User: The target here is a bacterial Cu-Zn superoxide dismutase, and what strikes me about the chosen site is a histidine in one of its loops. What meets it, and what are we starting from?

Advisor: These are the two chains, each numbered straight through from its first residue rather than by an antibody scheme.
Target sequence: MSRIGLAGAALLIVGCAGMTAPADNTAWAELRRADGQIVGTATFTQIGSALRVLLEVQGLPPGAKGVHVHAVGTCEGPAFTSAGAHFNPDGRQHGALNHPLGPHAGDLPNITVGADGRGRLESTTELMSLGSGPSSVFDADGSAIIVHAAPDDFRTDPTGNSGARIACGVIVRK
Starting nanobody: QVQLQESGGGLVQPGGSLRLSCAASGTFANLFAMGWYRQAPGKERELVASIVSDGLTKYAESVEGRFTISRDNVKNTLYLQMNSLKPEDTAMYYCRDPLRGSWGQGTQVTVSS

This is the structural model for those sequences.
């Protein structure tokens, strides 16, 4: 005795939830370790001539860690060398405290990671933008944000002695 | 978003003291490495003292032991306490975060010999 299976046509209501088009004044990055684990999010907001950077991380070793925007929007593990050097359209030396030779446009404060592996950095810079021109993080090869293993000393060219690149995220328009 | 206004300069005798202030029109929360810079006539601007957001300070060798930088995040004010002033400290003094692109008008310090 064969049972006739009623193939219920499920009415798929495909809601066209259109992705919100990225605003010209916002961008973001998802940061991953070399093993692919998501360890943070960076949000970039253009406010006039200033760029507000908010970085929130989790699952990282405790301590102060260097944070920089790098010149190429590519995050290939394990070393993230694909991201190139610090973003530096003006050809300056590293270091916010390296007057008058620094900073790199991509220089940012350290992020402090607590014992729980979480950290938050909020900073404003006028040396980078989301628009057009030499300071834009959206040049032909893009940009990436990278967290380093050691703190930036804010003085020593070319990297502030910040050590290995432990997390990387490509900066994209939001 | 943040404007910085220097004040507290003036004319003092050698050995005297002044306290400079730098008031932010917004909050210091988004500022990183605040510094005091000075420029004497005909000279390049030089970093005199700096304080990062964690409270670490650095001083130019010429002022170490005489000048003290501090910041008050509640009042959003950066200070430079200048003691044992010398004629070579005569300059226009500026406060700045190096991640910002512009300089303010500064405040004049004159140490008369």
């Amino acid at each position: 005795m064969s049972r006739i299976g009623l193939a219920g046509a499920a009415l798929l209501i495909v809601g066209c939830a259109g992705m919100t088009a990225p605003a010209d004044n916002t961008a973001w990055a998802e940061l991953r370790r070399a093993d692919g684990q998501i360890v943070g999010t960076a949000t970039f907001t253009q406010i006039g001539s200033a760029l507000r950077v908010l970085l929130e991380v989790q699952g990282l070793p405790p301590g102060a860690k260097g944070v920089h925007v790098h010149a190429v929007g590519t995050c290939e593990g394990p070393a993230f060398t694909s991201a190139g050097a610090h973003f530096n359209p003006d050809g300056r030396q590293h270091g916010a405290l390296n007057h008058p030779l620094g900073p790199h446009a991509g220089d940012l404060p350290n992020i402090t990671v607590g014992a729980d592996g979480r950290g938050r950095l909020e900073s404003t810079t006028e040396l980078m933008s989301l628009g057009s021109g030499p300071s834009s993080v959206f040049d032909a090869d893009g940009s990436a944000i990278i967290v380093h293993a050691a703190p930036d000393d804010f003085r020593t060219d070319p990297t502030g002695n910040s050590g290995a690149r432990i997390a990387c995220g490509v900066i994209v328009r939001k | 978003q943040v404007q910085l206004q220097e004040s507290g300069g003036g004319l003092v005798q050698p050995g005297g003291s002044l306290r400079l202030s730098c008031a932010a029109s917004g909050t210091f929360a988004n500022l990183f490495a605040m510094g005091w810079y000075r420029q004497a006539p005909g000279k390049e601007r030089e970093l005199v003292a700096s304080i990062v957001s964690d409270g670490l300070t650095k001083y130019a060798e010429s002022v170490e032991g005489r000048f003290t930088i501090s910041r008050d995040n509640v009042k959003n004010t950066l200070y430079l306490q200048m003691n044992s002033l010398k004629p070579e400290d005569t300059a226009m003094y500026y406060c700045r975060d190096p991640l910002r692109g512009s300089w303010g008008q500064g405040t004049q310090v004159t140490v008369s010999s």
That histidine is the target's His99. In the starting model it meets the binder's framework: Tyr37 and Leu47 pack on it, and Arg45 gives it a backbone hydrogen bond. Nearby, the binder's CDR1 and CDR2 lean on the target's Phe154, while CDR3 works around the target's Glu126. The structures and the effects on binding are all computed, presumably reasonable guesses, and none has been measured.

User: If we swap in tyrosine in place of Phe32 in CDR1 and lysine in place of Arg100 in CDR3, does the binder hold onto the target any differently?

Advisor: Not really; it is predicted to bind about as before, so the starting design remains the incumbent. Phe32 packs on the target's Ala96, Pro109 and Phe154. Tyr32 keeps only Pro109 of these, but adds Leu121 and Ser123, and its side chain hydrogen-bonds to the backbone of Glu122. Lys100 still touches the target's Glu126 but loses the salt bridge Arg100 made. The polar gain and loss probably offset each other.

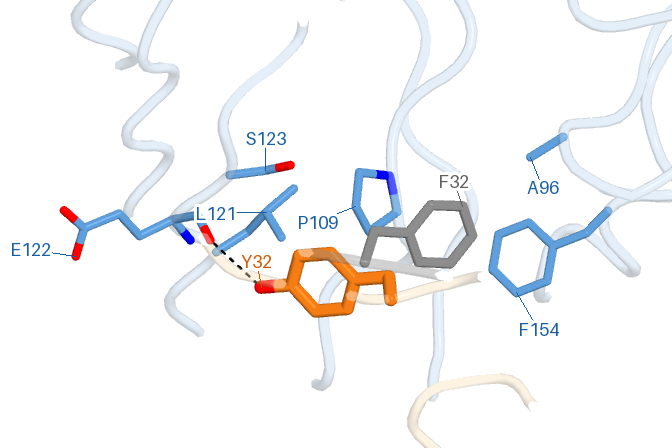
Tyrosine (orange) in place of the binder's Phe32 (gray), with the target's Pro109, Glu122 and Phe154 among the residues in blue. These views use one predicted model apiece and draw its polar contacts as dashes; the text follows the consensus of the predictions, so the two can differ.

User: Does putting aspartate in place of Ser50 in CDR2 and serine in place of Leu99 in CDR3 do anything to binding at all?

Advisor: Yes, it is predicted to weaken it, and the incumbent stays. Ser99 keeps Leu99's backbone pairing with the target's Glu126 and its contact with Thr125, and even reaches Leu127. Asp50 packs on the target's Leu97, which Ser50 only grazed. Elsewhere, the binder's Gly101 loses its backbone hydrogen bond to Glu126. Serine's small, polar side chain probably buries less nonpolar surface than leucine's, though the two mutations can't be separated.

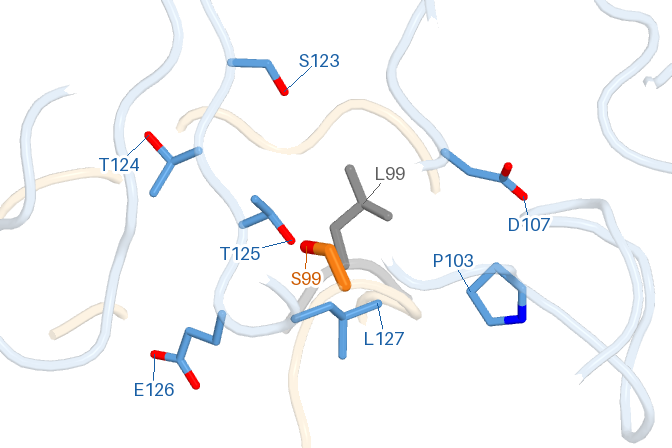
Serine in place of the binder's Leu99, beside the target's Thr125, Glu126 and Leu127.

User: If arginine took the place of Asn30 and tyrosine the place of Phe32, both in CDR1, would you call the result a stronger or weaker binder?

Advisor: Neither; the prediction is comparable to before, and the incumbent is unchanged. Asn30 packs on the target's Glu122 and pairs backbone to backbone with Thr124. Arg30 gives up that pairing for a salt bridge with Glu122, but sits near the target's Arg120, which has the same charge. Tyr32 keeps Pro109 and Phe154 and drops Ala96. Meanwhile the binder's Arg100 loses its salt bridge with Glu126, so one charge pair may simply be traded for another.

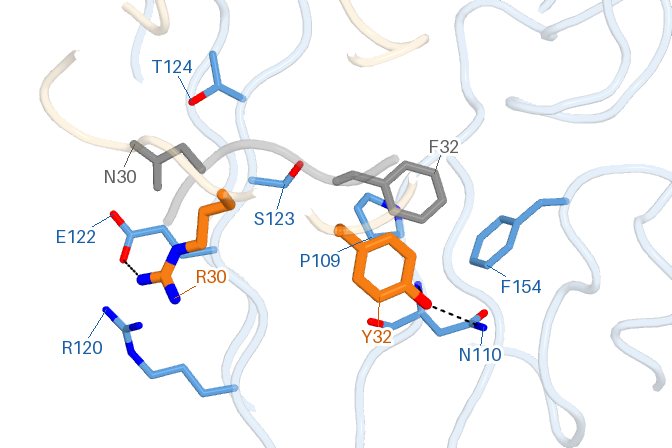
Arginine in place of Asn30 and tyrosine in place of Phe32 on the binder, near the target's Arg120, Glu122 and Phe154.

User: If we swap in histidine in place of Ala29, glutamine in place of Asn30, serine in place of Asp54 and aspartate in place of Leu99, does the binder hold on any differently?

Advisor: Yes, it is predicted to lose hold, so the incumbent stands. Asp99 keeps the backbone pairing with the target's Glu126 but no longer packs on Thr125. Gln30 still touches Glu122 without the backbone pairing to Thr124. His29 finds no steady partner, just like Ala29, and Ser54 merely grazes Phe154. The whole pose moves, costing the binder's Tyr37 its contact with His99 and Lys58 its contact with Arg155. An acidic side chain beside Glu126 is a likely problem, but four mutations share the blame.

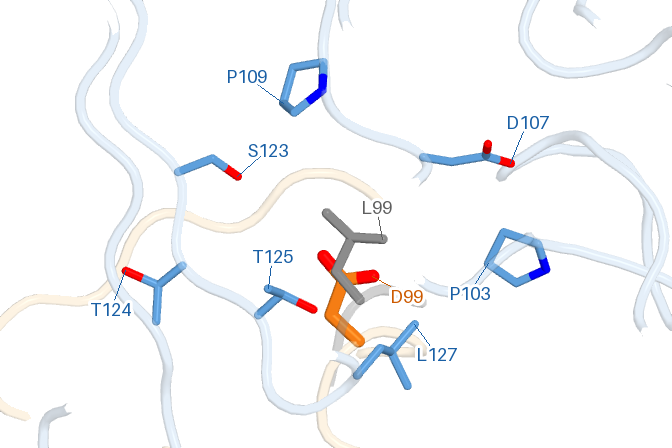
Aspartate in place of the binder's Leu99, near the target's Thr125 and Leu127.

User: Does tryptophan in place of Phe32, together with tyrosine in place of Lys58 in CDR2, do anything to binding?

Advisor: Yes, the model expects it to weaken binding, and neither mutation is kept. Oddly, the direct contacts look no poorer. Trp32 keeps all of Phe32's partners and adds the target's Leu108, while Tyr58 leaves Arg155, whose charge matched that of Lys58, and packs on His99. But the pose shifts, and the binder's Tyr37 and Pro98 lose His99 and Ala96. Tryptophan's extra bulk may force that move, though the pair leaves this open.

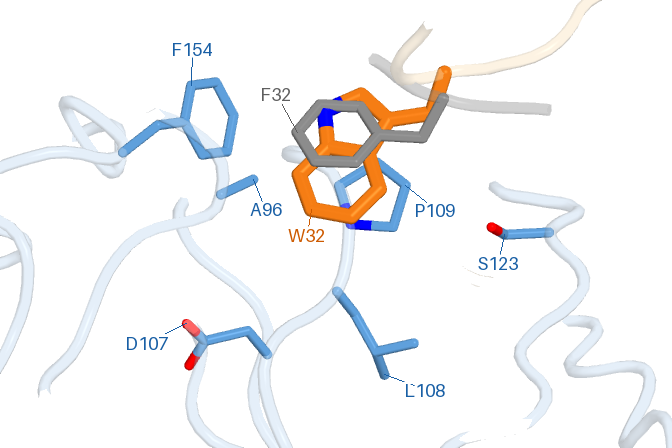
Tryptophan in place of the binder's Phe32, against the target's Ala96, Leu108, Pro109 and Phe154.

User: If tyrosine replaced Lys58, and in CDR3 isoleucine replaced Pro98, leucine Arg100 and methionine Gly101, would the result be a stronger or weaker binder?

Advisor: Stronger, by prediction, and all four mutations carry forward as the new incumbent. Tyr58 again exchanges the target's Arg155 for His99. Ile98 also packs on His99, where Pro98 touched Ala96. Leu100 gives up Arg100's salt bridge but packs on Thr124, Thr125 and Glu126. Met101 keeps Gly101's backbone hydrogen bond to Glu126 and adds side-chain packing. The binder's Ser50 now hydrogen-bonds to His99, and Asp54 to Asn110. The added nonpolar contact probably outweighs the lost salt bridge, but no single mutation earns the credit.

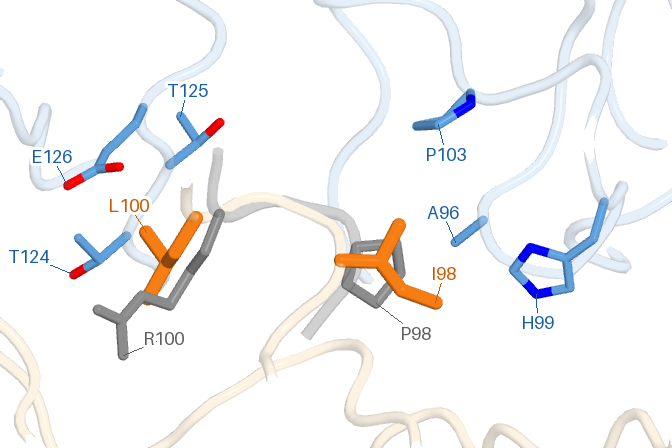
Isoleucine in place of Pro98 and leucine in place of Arg100 on the binder, by the target's His99, Thr124, Thr125 and Glu126.

User: On that incumbent, if we swap in threonine in place of Ser50, isoleucine in place of Ser53, arginine in place of Tyr58 and glutamate in place of Ser102, does the grip change?

Advisor: Not really; the predicted binding is much the same, and the incumbent stays. Arg58 leaves the target's His99 for Leu97 and Arg155 and hydrogen-bonds to Asn98, yet it shares Arg155's positive charge. Thr50 loses Ser50's hydrogen bond to His99. Ile53 has no steady contact, where Ser53 only brushed Pro109, and Glu102 sits near the like-charged Glu126. Gains and losses seem to cancel.

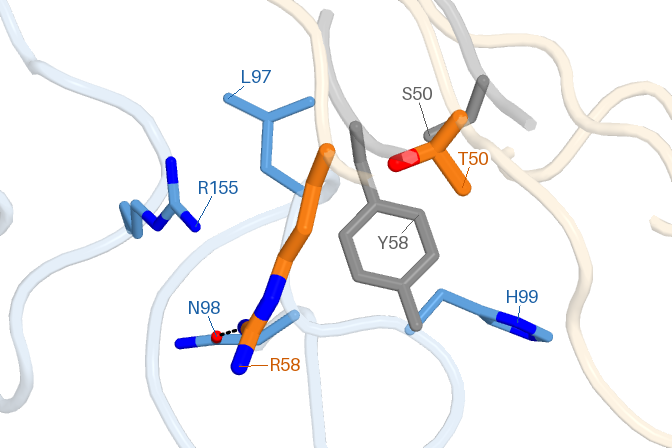
Arginine in place of Tyr58 and threonine in place of Ser50 on the binder, around the target's Leu97, Asn98, His99 and Arg155.

User: Does isoleucine in place of Phe28, arginine in place of Asn30, phenylalanine in place of Ile51 and phenylalanine in place of Tyr58 do anything to binding?

Advisor: Yes, it is expected to weaken it, and the incumbent holds its place. Ile28 loses Phe28's contact with the target's Thr124, and Arg30 only skims Glu122, Ser123 and Thr124. Phe51 touches nothing steadily, though Ile51 had little contact to lose. Phe58 slips off His99 and lightly brushes Leu97 and Arg155. The binder's Ile98 leaves His99 too. Weaker cover over that histidine probably contributes, but the four mutations can't be told apart.

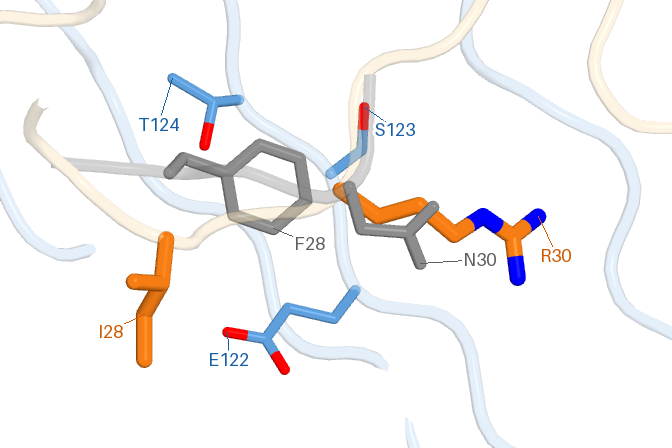
Arginine in place of Asn30 and isoleucine in place of Phe28 on the binder, near the target's Glu122, Ser123 and Thr124.

User: If leucine were placed at Phe28 and methionine at Asn30, would you call that stronger or weaker?

Advisor: Stronger, the model predicts, and both mutations join the incumbent. Phe28 packed on the target's Thr124; Leu28 packs on Ile47 instead and gives Thr124 a backbone hydrogen bond. Asn30 barely met Glu122 in the incumbent, whereas Met30 packs on Arg52, Glu122 and Ser123 and pairs backbone to backbone with Thr124. Methionine's long, nonpolar side chain probably covers more of this surface, though the two mutations arrive together.

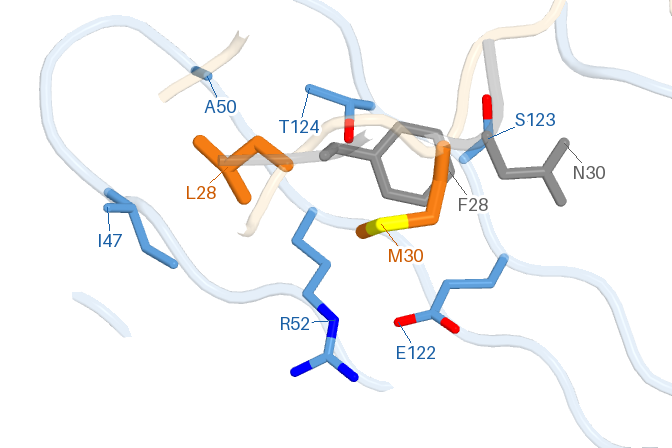
Leucine in place of Phe28 and methionine in place of Asn30 on the binder, by the target's Ile47, Arg52, Glu122 and Thr124.

User: If we swap in asparagine in place of Tyr58 and valine in place of Ile98, does the binder hold on any differently?

Advisor: Yes, it is predicted to lose some hold, so the incumbent is kept. Asn58 hydrogen-bonds to the backbone of the target's Leu97 but abandons His99. Val98 keeps Ile98's contacts with Ala96 and Pro103 and also loses His99. The binder's Ser50 drops its hydrogen bond to the same histidine. Both new side chains are smaller, which probably leaves His99 poorly covered.

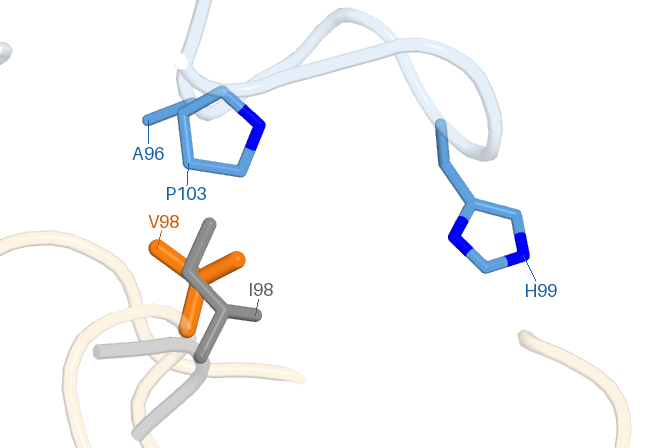
Valine in place of the binder's Ile98, beside the target's Ala96, His99 and Pro103.

User: Does alanine in place of Val52 with isoleucine in place of Thr57, both in CDR2, do anything?

Advisor: Yes, binding is predicted to weaken, and the incumbent remains. The contacts only partly show why. Ala52 still packs on the target's Leu97 and Phe154, and Ile57 keeps Thr57's backbone hydrogen bond to Arg155. The one listed loss is the binder's Asp54 letting go of Asn110. Alanine is smaller than valine, so it probably fills the space against Phe154 less well.

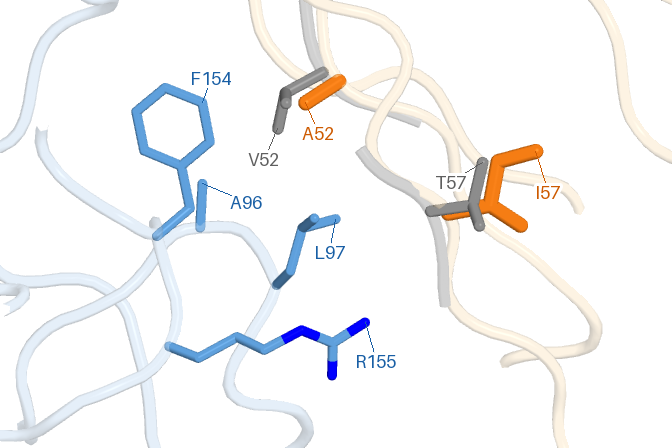
Alanine in place of Val52 and isoleucine in place of Thr57 on the binder, near the target's Leu97, Phe154 and Arg155.

User: If tyrosine replaced Ser50 and lysine replaced Leu56, again in CDR2, stronger or weaker?

Advisor: Far weaker, according to the model, so neither is kept. Tyr50 packs on the target's Leu97 but loses Ser50's hydrogen bond to His99. Lys56 loses Leu56's packing on Phe154 and finds no steady partner. The damage spreads: the binder's Asp54 releases Asn110 and Phe154, and Thr57 releases Arg155. A charged lysine is probably a poor replacement for leucine against an aromatic ring, but Tyr50 may share the blame.

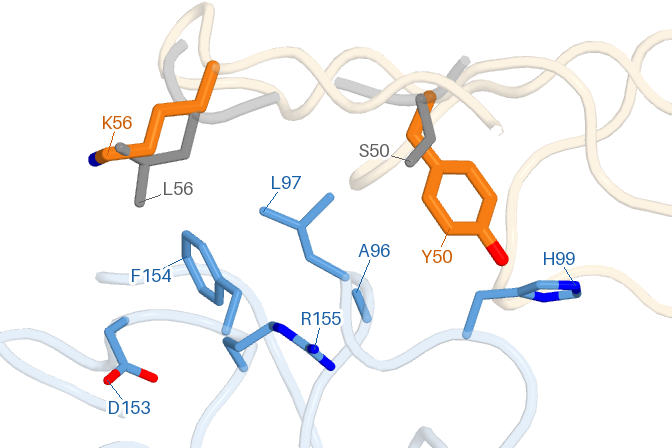
Tyrosine in place of Ser50 and lysine in place of Leu56 on the binder, around the target's Leu97, His99 and Phe154.

User: If we swap in phenylalanine in place of Leu56 and arginine in place of Leu99, does the hold change?

Advisor: Yes, it is predicted to slacken, and the incumbent survives. Arg99 looks well connected: it keeps Leu99's packing on the target's Thr125 and Leu127 and the backbone pairing with Glu126, then adds hydrogen bonds to Ser123 and the backbone of Thr124. Phe56, however, leaves Phe154 and only grazes Leu97. That lost packing may outweigh the new hydrogen bonds, though the contacts don't settle it.

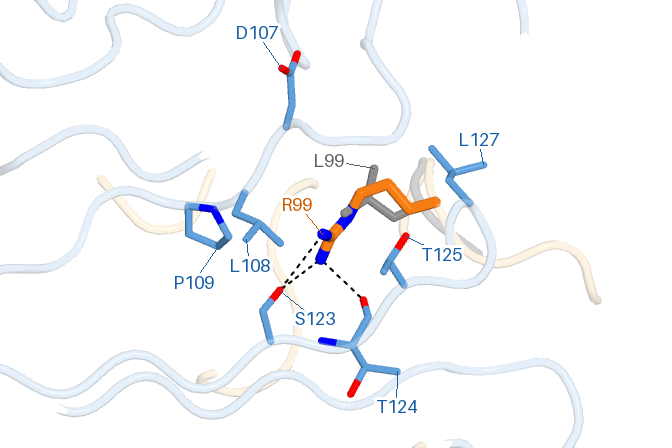
Arginine in place of the binder's Leu99, near the target's Ser123, Thr124, Thr125 and Leu127.

User: Does tyrosine in place of Leu99 and histidine in place of Met101 do anything to binding?

Advisor: Yes, it is predicted to strengthen it, and both mutations enter the incumbent. Tyr99 keeps Leu99's contacts with the target's Thr125 and Leu127 and its backbone pairing with Glu126. It also packs on Ala96, Pro103 and Asp107, and its side chain hydrogen-bonds to Asp107's backbone. His101 keeps Met101's packing and backbone hydrogen bond at Glu126 and adds another hydrogen bond there. Tyrosine's mix of ring and polar hydroxyl probably suits this mixed surface, though His101 may contribute too.

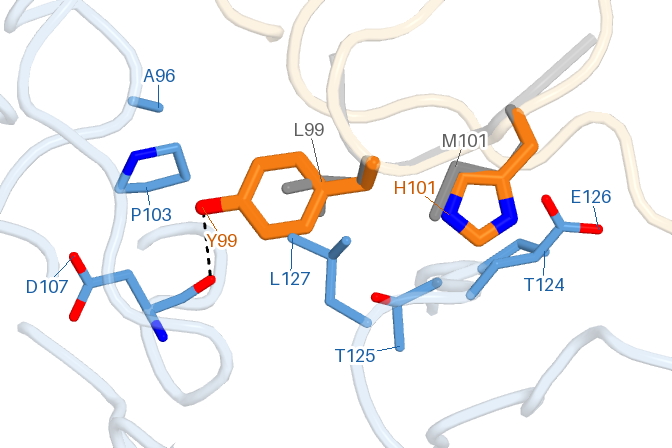
Tyrosine in place of Leu99 and histidine in place of Met101 on the binder, by the target's Pro103, Asp107, Glu126 and Leu127.

User: If glutamine replaced Leu28, isoleucine Phe32, isoleucine Thr57 and glutamate Tyr58, would that be stronger or weaker?

Advisor: Far weaker, by prediction, and the incumbent stays. Ile32 keeps only Pro109 of Phe32's four target partners, losing Ala96, Leu108 and Phe154. Gln28 trades Ile47 for Thr124 and loses the backbone hydrogen bond. Ile57 no longer bonds to Arg155. Glu58 gains a salt bridge with Arg155 but leaves His99. Isoleucine lacks phenylalanine's broad ring, a likely part of the loss, but four mutations are mixed here.

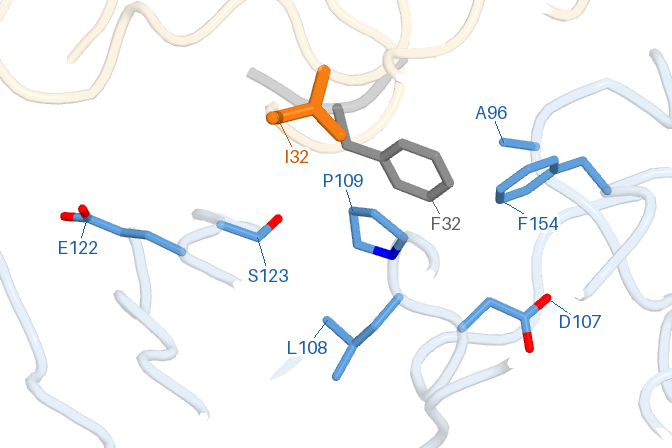
Isoleucine in place of the binder's Phe32, against the target's Ala96, Leu108, Pro109 and Phe154.

User: If we swap in tyrosine in place of Thr57 and serine in place of Tyr58, does the binder hold on any differently?

Advisor: Yes, it is expected to lose hold, leaving the incumbent in place. Tyr57 retains Thr57's backbone hydrogen bond to the target's Arg155, but Ser58 packs on Leu97 instead of His99. In CDR1, the binder's Leu28 loses Ile47 and Thr124, and Met30 loses Arg52. Serine is probably too small to replace tyrosine's cover over His99; the contacts don't explain the changes in CDR1.

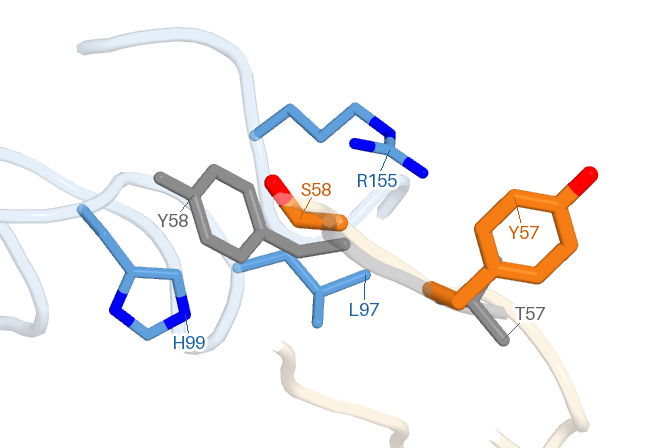
Serine in place of Tyr58 and tyrosine in place of Thr57 on the binder, near the target's Leu97, His99 and Arg155.

User: Does lysine in place of Met30 and tyrosine in place of Ser50 do anything to binding?

Advisor: Yes, it is predicted to weaken it greatly, so neither is adopted. Lys30 keeps the target's Glu122 and the backbone pairing with Thr124 but loses Arg52 and Ser123. Tyr50 packs on Leu97 and His99 without Ser50's hydrogen bond. In CDR3, the binder's Ile98 loses His99, Tyr99 loses Ala96, and His101 loses a hydrogen bond to Glu126. Lysine probably sits badly near Arg52, which is also positive, but Tyr50 could matter as much.

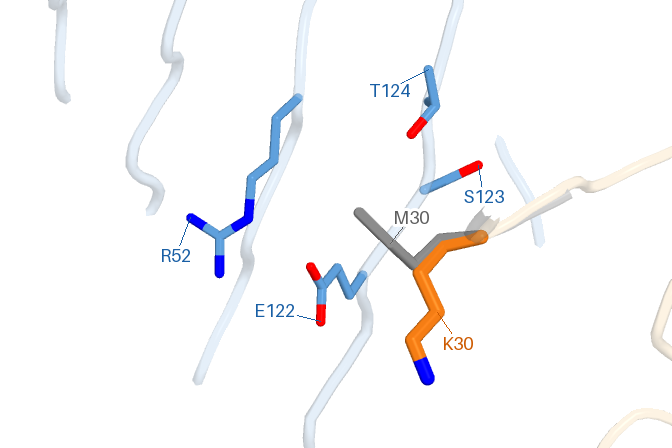
Lysine in place of the binder's Met30, near the target's Arg52, Glu122, Ser123 and Thr124.

User: Which design ends up best?

Advisor: The incumbent that gained Tyr99 and His101, on top of Leu28, Met30, Tyr58, Ile98 and Leu100. It is predicted to bind far better than the start.
Final design: QVQLQESGGGLVQPGGSLRLSCAASGTLAMLFAMGWYRQAPGKERELVASIVSDGLTYYAESVEGRFTISRDNVKNTLYLQMNSLKPEDTAMYYCRDIYLHSWGQGTQVTVSS

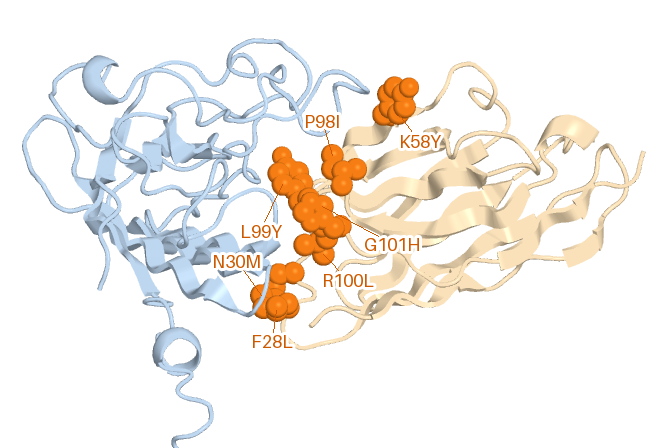
The whole final complex, target in pale blue and binder in pale orange, with side chains that differ from the start as orange spheres.

User: So what does this target want from a binder?

Advisor: The predictions favor close, mostly nonpolar cover with a few well-placed hydrogen bonds. Over the target's His99, they favor tyrosine at binder position 58 and isoleucine at 98, with a small serine at 50 bonding to the histidine. Threonine at 50 was tolerated, but both designs with tyrosine there fared far worse. Against Phe154, they favor phenylalanine at 32, valine at 52 and leucine at 56; tyrosine at 32 was neutral, while designs with tryptophan or isoleucine there lost ground.

Around Glu126, tyrosine at 99, leucine at 100 and histidine at 101 look best. Serine, aspartate and arginine at 99 all came with weaker predictions. Along Ile47, Arg52 and Glu122, leucine at 28 and methionine at 30 are favored, while lysine at 30 is best avoided and arginine there never helped.

Be wary of trading packing for charge: Glu58 gained a salt bridge in a far weaker design. Since every design changed several residues at once, these are leanings for each position, not proven effects.